Engineer: The target is a DUF309 domain-containing protein from Pirellulaceae: MAEDTARYEPALPFPPYAYVPGLFSRPEAAFEGNTPEQSFRYGVDLFNHGFYWEAHEAWESAWIAHGRAGEQADLLKGLIHLAACGVKARQRSLHGIEAHAGKAIVLFENVGEDLGMTSLRSLTEQVKKVRETPSRYLRELQENVVIVFDFRIELSRG

The starting binder is a nanobody: EVQLVESGGGLVQTGGSLRLSCTASGSSVRLDAMGWYRQVPGTQYELVAGINTDGRTTYEDSVKGRFTISRDNAKNTLYLQMNSLKPEDTGMYYCAGFSDGLFITSWGQGTQVTVSS

Co-folded model of the target and the binder:
């Protein structure tokens, strides 16, 4: 049951495929919630289910709404870079995975609180593993949705 | 900044062939993936073929077996060999490059392909 209910915004739909630039047709729809909070949680659902481009869109919407400044904005910017790691893994870009993971780590380490995450420190340790061995995360391109990471983003129970 | 210039379009009869080229120039921005997109009147852009840095390719179903994408990294050039052309292949063809920065894409100005009956 807990695994089956891992979505934080279950009413928001998933797209039929995960967009990977240069490898799929670009979708027309923007992926975001009605509020920055909803967009944050929707981005987590998208990330955890392999929709990395779409997760970045949702988090970018929230990041803009926070004025691109402050700890929440730094968290969101770090999450945007982590989503970019997923896209780069699908594009099979070792450099892209490593670079975006590095940027995410710096941003997460500048955030002094968990900001709704169960443990930002634990997430940061997982991203360090991604940076250290990016080849483990390369994925083939033919599948509509591929889960790249062996970890999930977990939000605090409210 | 990367600049993309397409060439090789034109008018061709059904069953004919064309070879499109796209040359990347400018800054040292790394292009992690490149692709050919086409737009027919009244439609959105659709991916025709894509290629990543390690040479893996994707093709839209309607062009498989007829079109071949390739990339010459030494010349920073992307190619699309189009064989057995059909009138449905008519459209503006764009070269696109996708950098290691997720939000930056580079597009060429397009080259027209027209396939007559």
């Amino acid at each position: 049951m807990a695994e089956d209910t891992a979505r934080y915004e279950p009413a928001l739909p998933f797209p039929p495929y995960a967009y990977v630039p240069g490898l799929f047709s670009r979708p027309e729809a923007a992926f975001e919630g009605n509020t920055p909070e909803q967009s944050f949680r929707y981005g987590v659902d998208l990330f955890n289910h392999g929709f990395y481009w779409e997760a970045h869109e949702a988090w970018e919407s929230a990041w803009i709404a926070h004025g691109r400044a402050g700890e929440q904005a730094d968290l969101l910017k770090g999450l945007i870079h982590l989503a970019a790691c997923g896209v780069k893994a699908r594009q099979r870009s070792l450099h892209g995975i490593e670079a975006h993971a590095g940027k995410a780590i710096v941003l997460f380490e500048n955030v002094g609180e968990d900001l709704g995450m169960t443990s930002l420190r634990s997430l940061t340790e997982q991203v360090k593993k991604v940076r250290e061995t990016p080849s483990r995360y390369l994925r083939e391109l033919q599948e509509n949705v591929v889960i790249v990471f062996d970890f999930r983003i977990e939000l605090s129970r409210g | 900044e990367v600049q993309l210039v397409e060439s090789g379009g034109g008018l061709v009869q059904t069953g004919g062939s064309l070879r499109l080229s796209c040359t990347a120039s400018g800054s040292s921005v790394r292009l992690d993936a490149m692709g050919w997109y086409r737009q027919v009147p009244g439609t959105q852009y659709e991916l025709v073929a894509g290629i990543n840095t390690d040479g893996r390719t994707t093709y839209e179903d309607s062009v498989k077996g007829r079109f071949t994408i390739s990339r010459d990294n030494a010349k920073n050039t992307l190619y699309l060999q189009m064989n057995s052309l059909k009138p449905e292949d008519t459209g503006m063809y764009y070269c696109a490059g996708f950098s290691d920065g997720l939000f930056i894409t580079s597009w060429g100005q397009g080259t027209q392909v027209t396939v007559s009956s």

Where does it sit, numbering each chain sequentially?

Analyst: The structures and outcomes here are all predictions, with nothing measured. The site includes a target loop at Pro21 to Ser25, a helical patch of Trp53, His56, Ala84 and Val87, and a largely polar stretch from Lys88 to His100. The binder's framework meets the loop, CDR3 reaches the patch, and all three CDRs touch the polar stretch.

Engineer: What happens with p.Asp32Glu, p.Asp54Gln and p.Thr58Met in the binder?

Analyst: That variant is inferior by the score. Originally, binder Asp32 forms a salt bridge with target Lys88, Asp54 pairs with target Arg92, and Thr58 rests against target Leu23. Lengthening one acid and neutralizing the other may disturb those pairs, but the variant has no reliable placement, and no swap is isolated.

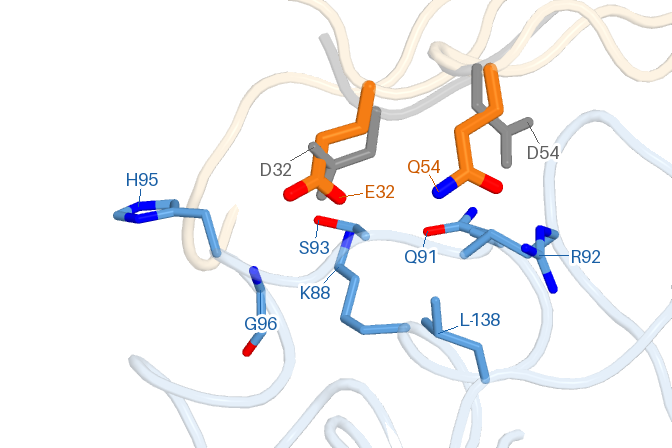
Swaps p.Asp32Glu and p.Asp54Gln are overlaid on the earlier pose, with old side chains gray, new ones orange, and target residues, including Lys88 and Arg92, blue. The close-ups each come from a single predicted structure, whose polar contacts are dashed; a bond that most other predictions lack is treated as absent in the text.

Engineer: And p.Phe98Trp?

Analyst: By the score, it is inferior to the start. Phe98 in CDR3 lies against target Pro21 and Gly22. Tryptophan's larger ring may fit awkwardly in this version of the binder, though its position is uncertain.

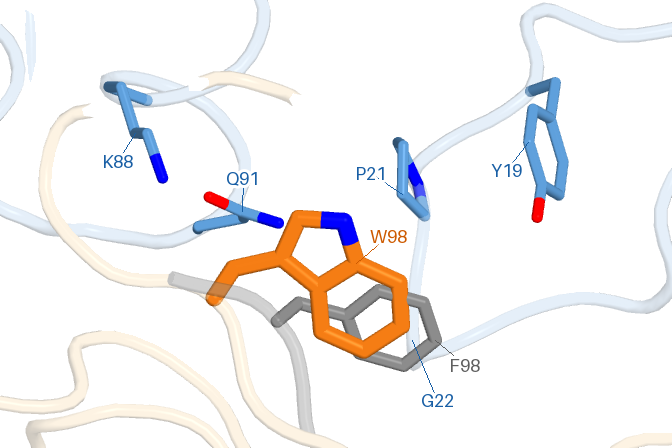
Swap p.Phe98Trp appears with target Tyr19, Pro21 and Gly22.

Engineer: How about p.Asp54Tyr?

Analyst: It is inferior by the score. Tyrosine removes the negative charge that CDR2 sets against target Arg92. Losing that salt bridge is a plausible cause, but the new contacts are unresolved.

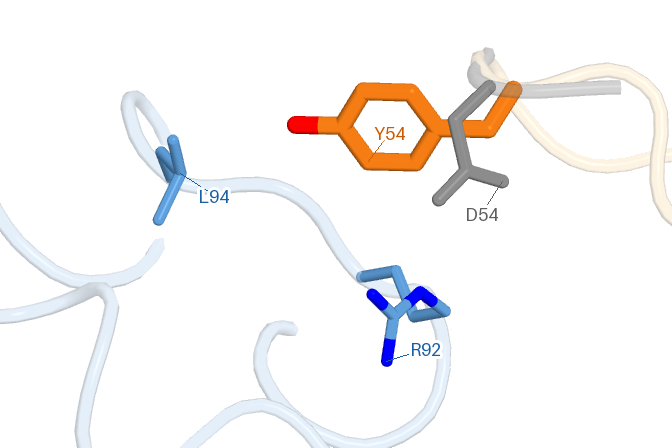
Swap p.Asp54Tyr appears with target Arg92 and Leu94.

Engineer: What does p.Ala33Glu do?

Analyst: The score rates it inferior, so the start remains the running best. Ala33 in CDR1 grazes target Pro21 and Gln91. No dependable pose emerges, but a long, charged side chain may be hard to accommodate there.

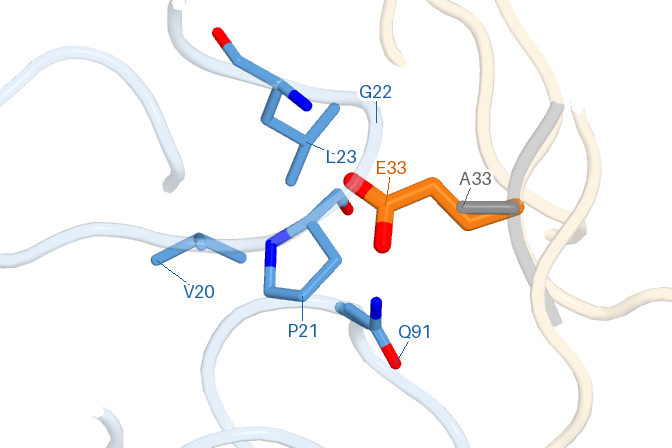
Swap p.Ala33Glu is overlaid on the earlier pose near target Pro21 and Gln91.

Engineer: What about p.Ala33Thr, p.Phe98Trp and p.Gly101Ile together?

Analyst: This variant is superior by the score and becomes the running best, with all three swaps carried forward. Binder Thr33 keeps alanine's light contacts and adds one with target Gly22. Binder Trp98 rests on target Pro21, no longer on Gly22. In CDR3, Ile101 brushes target Lys103 as well as His100, which glycine already grazed. These small differences hardly explain the gain. Since tryptophan alone is inferior, its companions seem to compensate for it or alter its fit.

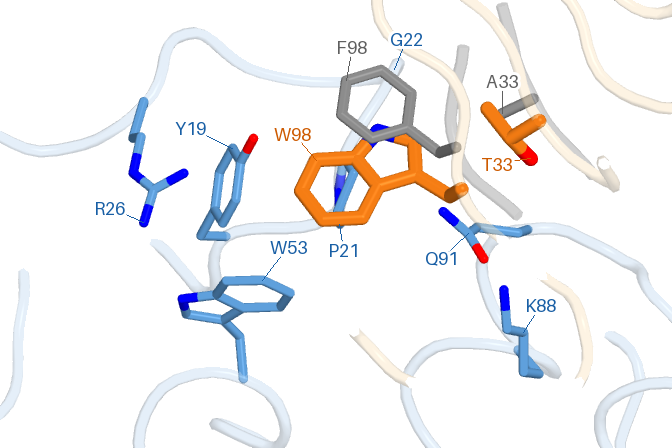
Swaps p.Phe98Trp and p.Ala33Thr appear with target Pro21, Gly22 and Gln91.

Engineer: From there, what does p.Gly50Ala give?

Analyst: A variant far inferior by the score. Gly50 in CDR2 just reaches target Gly22. An added methyl might crowd that approach or restrict the binder's backbone, although the model cannot place the variant with confidence.

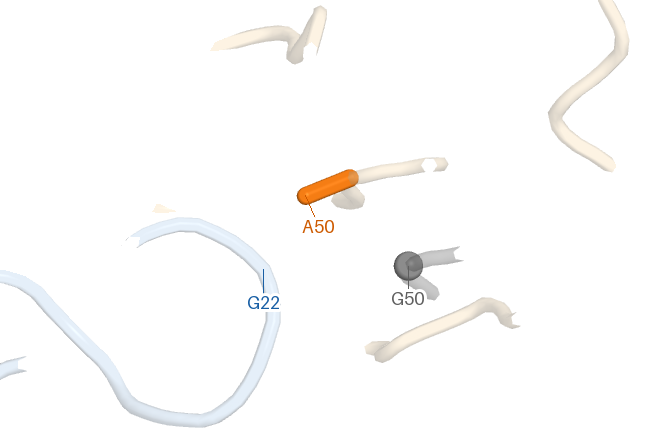
Swap p.Gly50Ala appears with target Gly22.

Engineer: And p.Arg30Gly, p.Asp32Glu and p.Thr58Asp?

Analyst: Together they are far inferior by the score. In the running best, Arg30 skims target His95, while Asp32 pairs with target Lys88 and hydrogen-bonds to target Ser93. Glutamate may overreach those partners, and binder Asp58 would bring charge toward the target's hydrophobic Leu23. Without a trustworthy pose, either explanation is tentative.

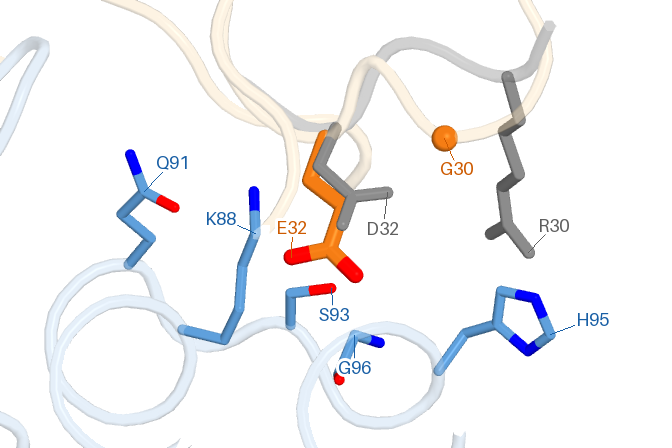
Swaps p.Asp32Glu and p.Arg30Gly are overlaid on the earlier pose near target Lys88, Ser93 and His95.

Engineer: How does p.Asp100Glu fare?

Analyst: By the score, it is far inferior. Asp100 in CDR3 lies against target His95 and hydrogen-bonds to it, while its backbone bonds to target His100. Glutamate's contacts are unknown, but its charge is the same, which suggests that side-chain length matters.

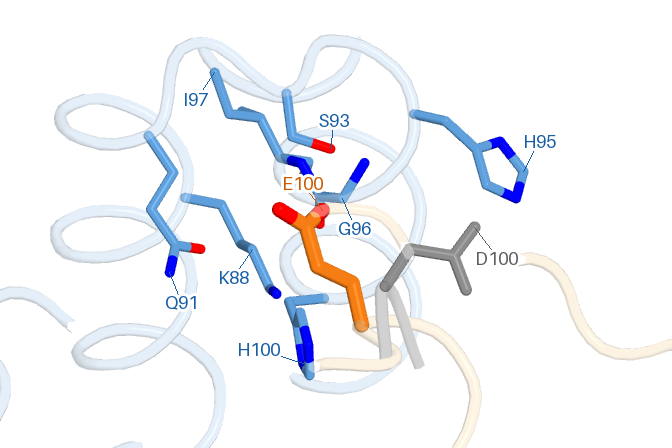
Swap p.Asp100Glu is overlaid on the earlier pose near target His95, Gly96 and His100.

Engineer: What about p.Gly50Ser?

Analyst: It comes out far inferior by the score. No credible arrangement replaces glycine's light touch on target Gly22. Both polar serine and nonpolar alanine fare badly, pointing to limited room or a need for glycine's backbone freedom.

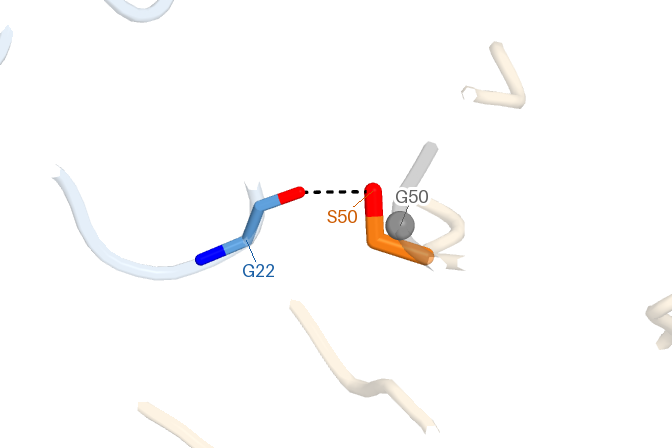
Swap p.Gly50Ser appears with target Gly22.

Engineer: And p.Gly50Ala with p.Thr58Ala and p.Ile101Tyr?

Analyst: That combination is inferior to the running best by the score. It adds a methyl near target Gly22, trims the side chain lying on target Leu23, and introduces a ring where isoleucine brushes target His100 and Lys103. The drop is smaller than with p.Gly50Ala alone, but the uncertain structure cannot say why.

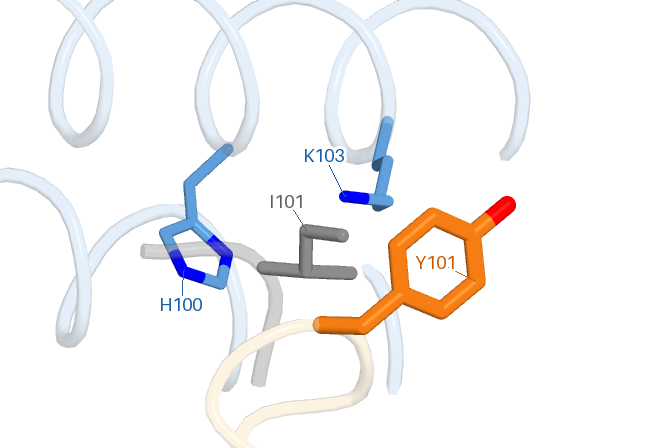
Swap p.Ile101Tyr appears with target His100 and Lys103.

Engineer: What comes of p.Asp54Arg, p.Trp98Phe and p.Asp100Glu?

Analyst: The score marks this variant far inferior. Binder Arg54 would replace a salt bridge to target Arg92 with like charges, phenylalanine shrinks the ring on target Pro21, and binder Glu100 is already unfavorable alone. The pose is unsettled, and the loss cannot be apportioned.

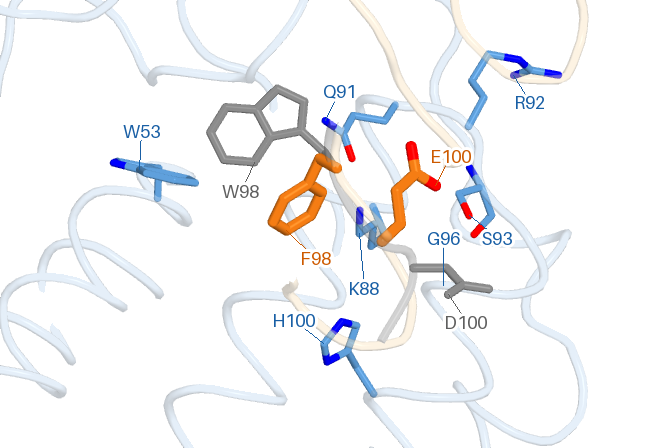
Swaps p.Asp100Glu and p.Trp98Phe are overlaid on the earlier pose near target Trp53, Lys88 and His100.

Engineer: How about p.Arg30Val, p.Asp32Thr and p.Thr57Val?

Analyst: They are far inferior by the score. Binder Arg30 only skims target His95, and binder Thr57 has no consistent partner. Suspicion therefore falls on removing the charge facing target Lys88, though no reliable structure or single swap confirms it.

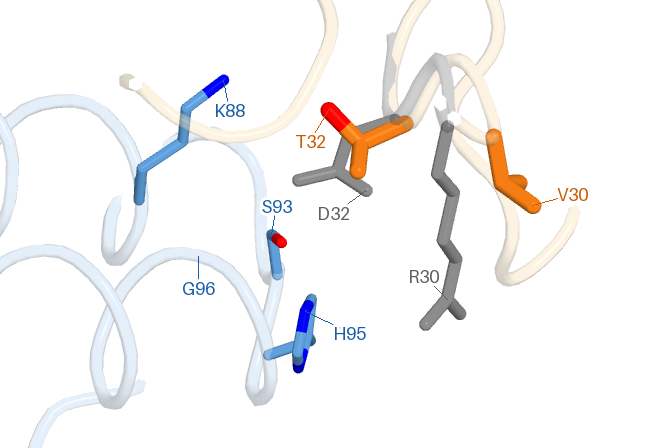
Swaps p.Asp32Thr and p.Arg30Val are overlaid on the earlier pose near target Lys88, Ser93 and His95.

Engineer: And p.Asp100Gly, p.Ile101Thr and p.Phe103Leu, all in CDR3?

Analyst: By the score, that variant is inferior. In the running best, Phe103 nestles against target Trp53, His56, Ile80, Ala84 and Val87. Leucine may cover this mostly hydrophobic patch less well, glycine lacks the side chain that bonds to target His95, and threonine adds polarity near target His100. Where the altered loop settles is unclear.

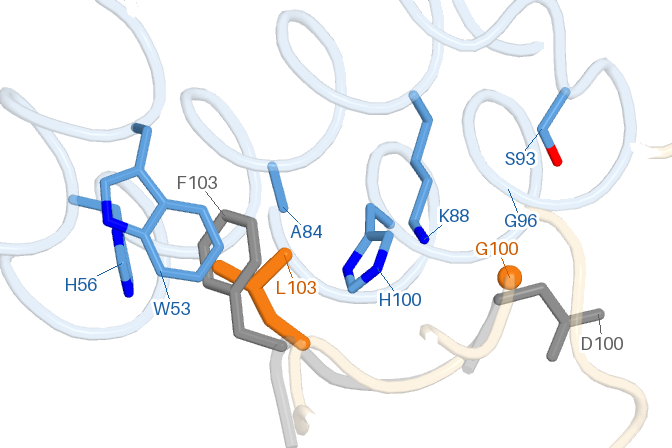
Swaps p.Phe103Leu and p.Asp100Gly appear with target Trp53, His56, Ala84 and His100.

Engineer: What does p.Asn52Thr do?

Analyst: It is far superior by the score and joins the running best. Asn52 in CDR2 hydrogen-bonds to the backbone of target Gln91, whereas threonine lies against target Leu23 and Leu141. Its methyl group plausibly suits those leucines better than an amide does. Binder Thr33 now presses on target Gly22 and Leu23, and binder Thr58 gains a hydrogen bond to that leucine's backbone. Binder Asp100 loses its backbone bond to target His100, apparently an affordable cost.

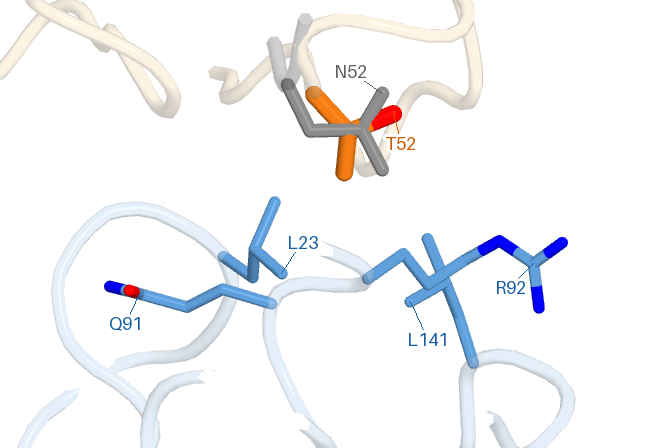
Swap p.Asn52Thr appears with target Leu23, Gln91, Arg92 and Leu141.

Engineer: And p.Ile101Gly?

Analyst: The score finds it far superior, so the reversal is kept. Binder Ile101 rests on target Ala99 and makes a backbone hydrogen bond to target Lys103; glycine's backbone bonds to target Lys88 instead. Binder Thr52 and Asp54 gain packing against target Arg92, as does binder Asp100 against target Gly96. Meanwhile, binder Asp32 loses its salt bridge, and binder Phe103 leaves target His56 and Ala84. Glycine may let CDR3 settle differently in this background, although isoleucine was part of an earlier gain.

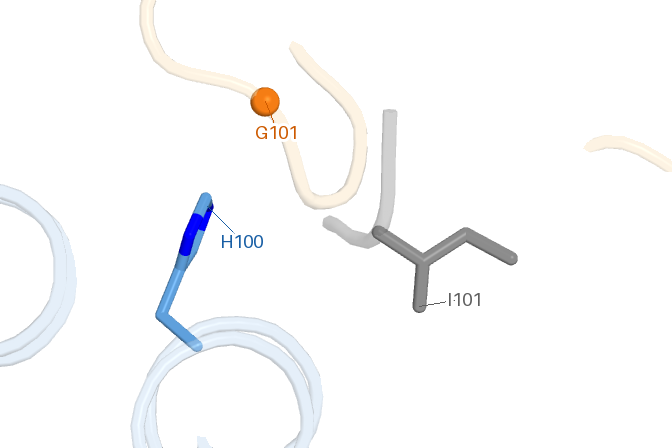
Swap p.Ile101Gly appears near target His100, with the old binder overlaid on the new pose.

Engineer: Which design is best overall?

Analyst: The one carrying p.Ala33Thr, p.Asn52Thr and p.Phe98Trp. It is far superior to the start by the score, with a confidently predicted interface: EVQLVESGGGLVQTGGSLRLSCTASGSSVRLDTMGWYRQVPGTQYELVAGITTDGRTTYEDSVKGRFTISRDNAKNTLYLQMNSLKPEDTGMYYCAGWSDGLFITSWGQGTQVTVSS

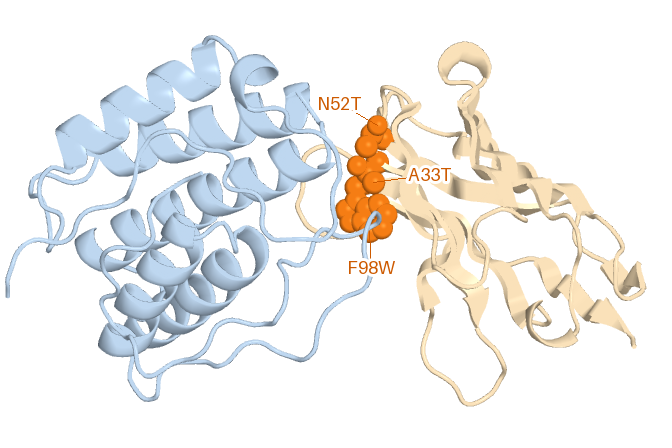
The whole complex shows the target in pale blue and the binder in pale orange, with side chains that differ from the start as orange spheres.

Engineer: So what does this target want from a binder?

Analyst: Around the target's Pro21 to Leu23 loop, the predictions favor compact binder residues: glycine at 50 and threonine at 52. Binder Thr33, Thr58 and Trp98 also cover that loop, alongside framework Tyr37 and Leu47, though none has an isolated benefit. Binder Leu102, never varied, and Phe103 supply hydrophobic contact around target Trp53.

Along the polar stretch, the predictions favor aspartate at binder positions 32, 54 and 100, facing target Ser93, Arg92 and His95 respectively, although the evidence for 32 comes only from combined swaps. With binder Thr52 present, they prefer glycine to isoleucine at 101.

They disfavor adding a side chain at binder position 50, putting glutamate at 33 or 100, and removing the acid at 54. Even a swap that preserves charge can be predicted to fit this site much less well.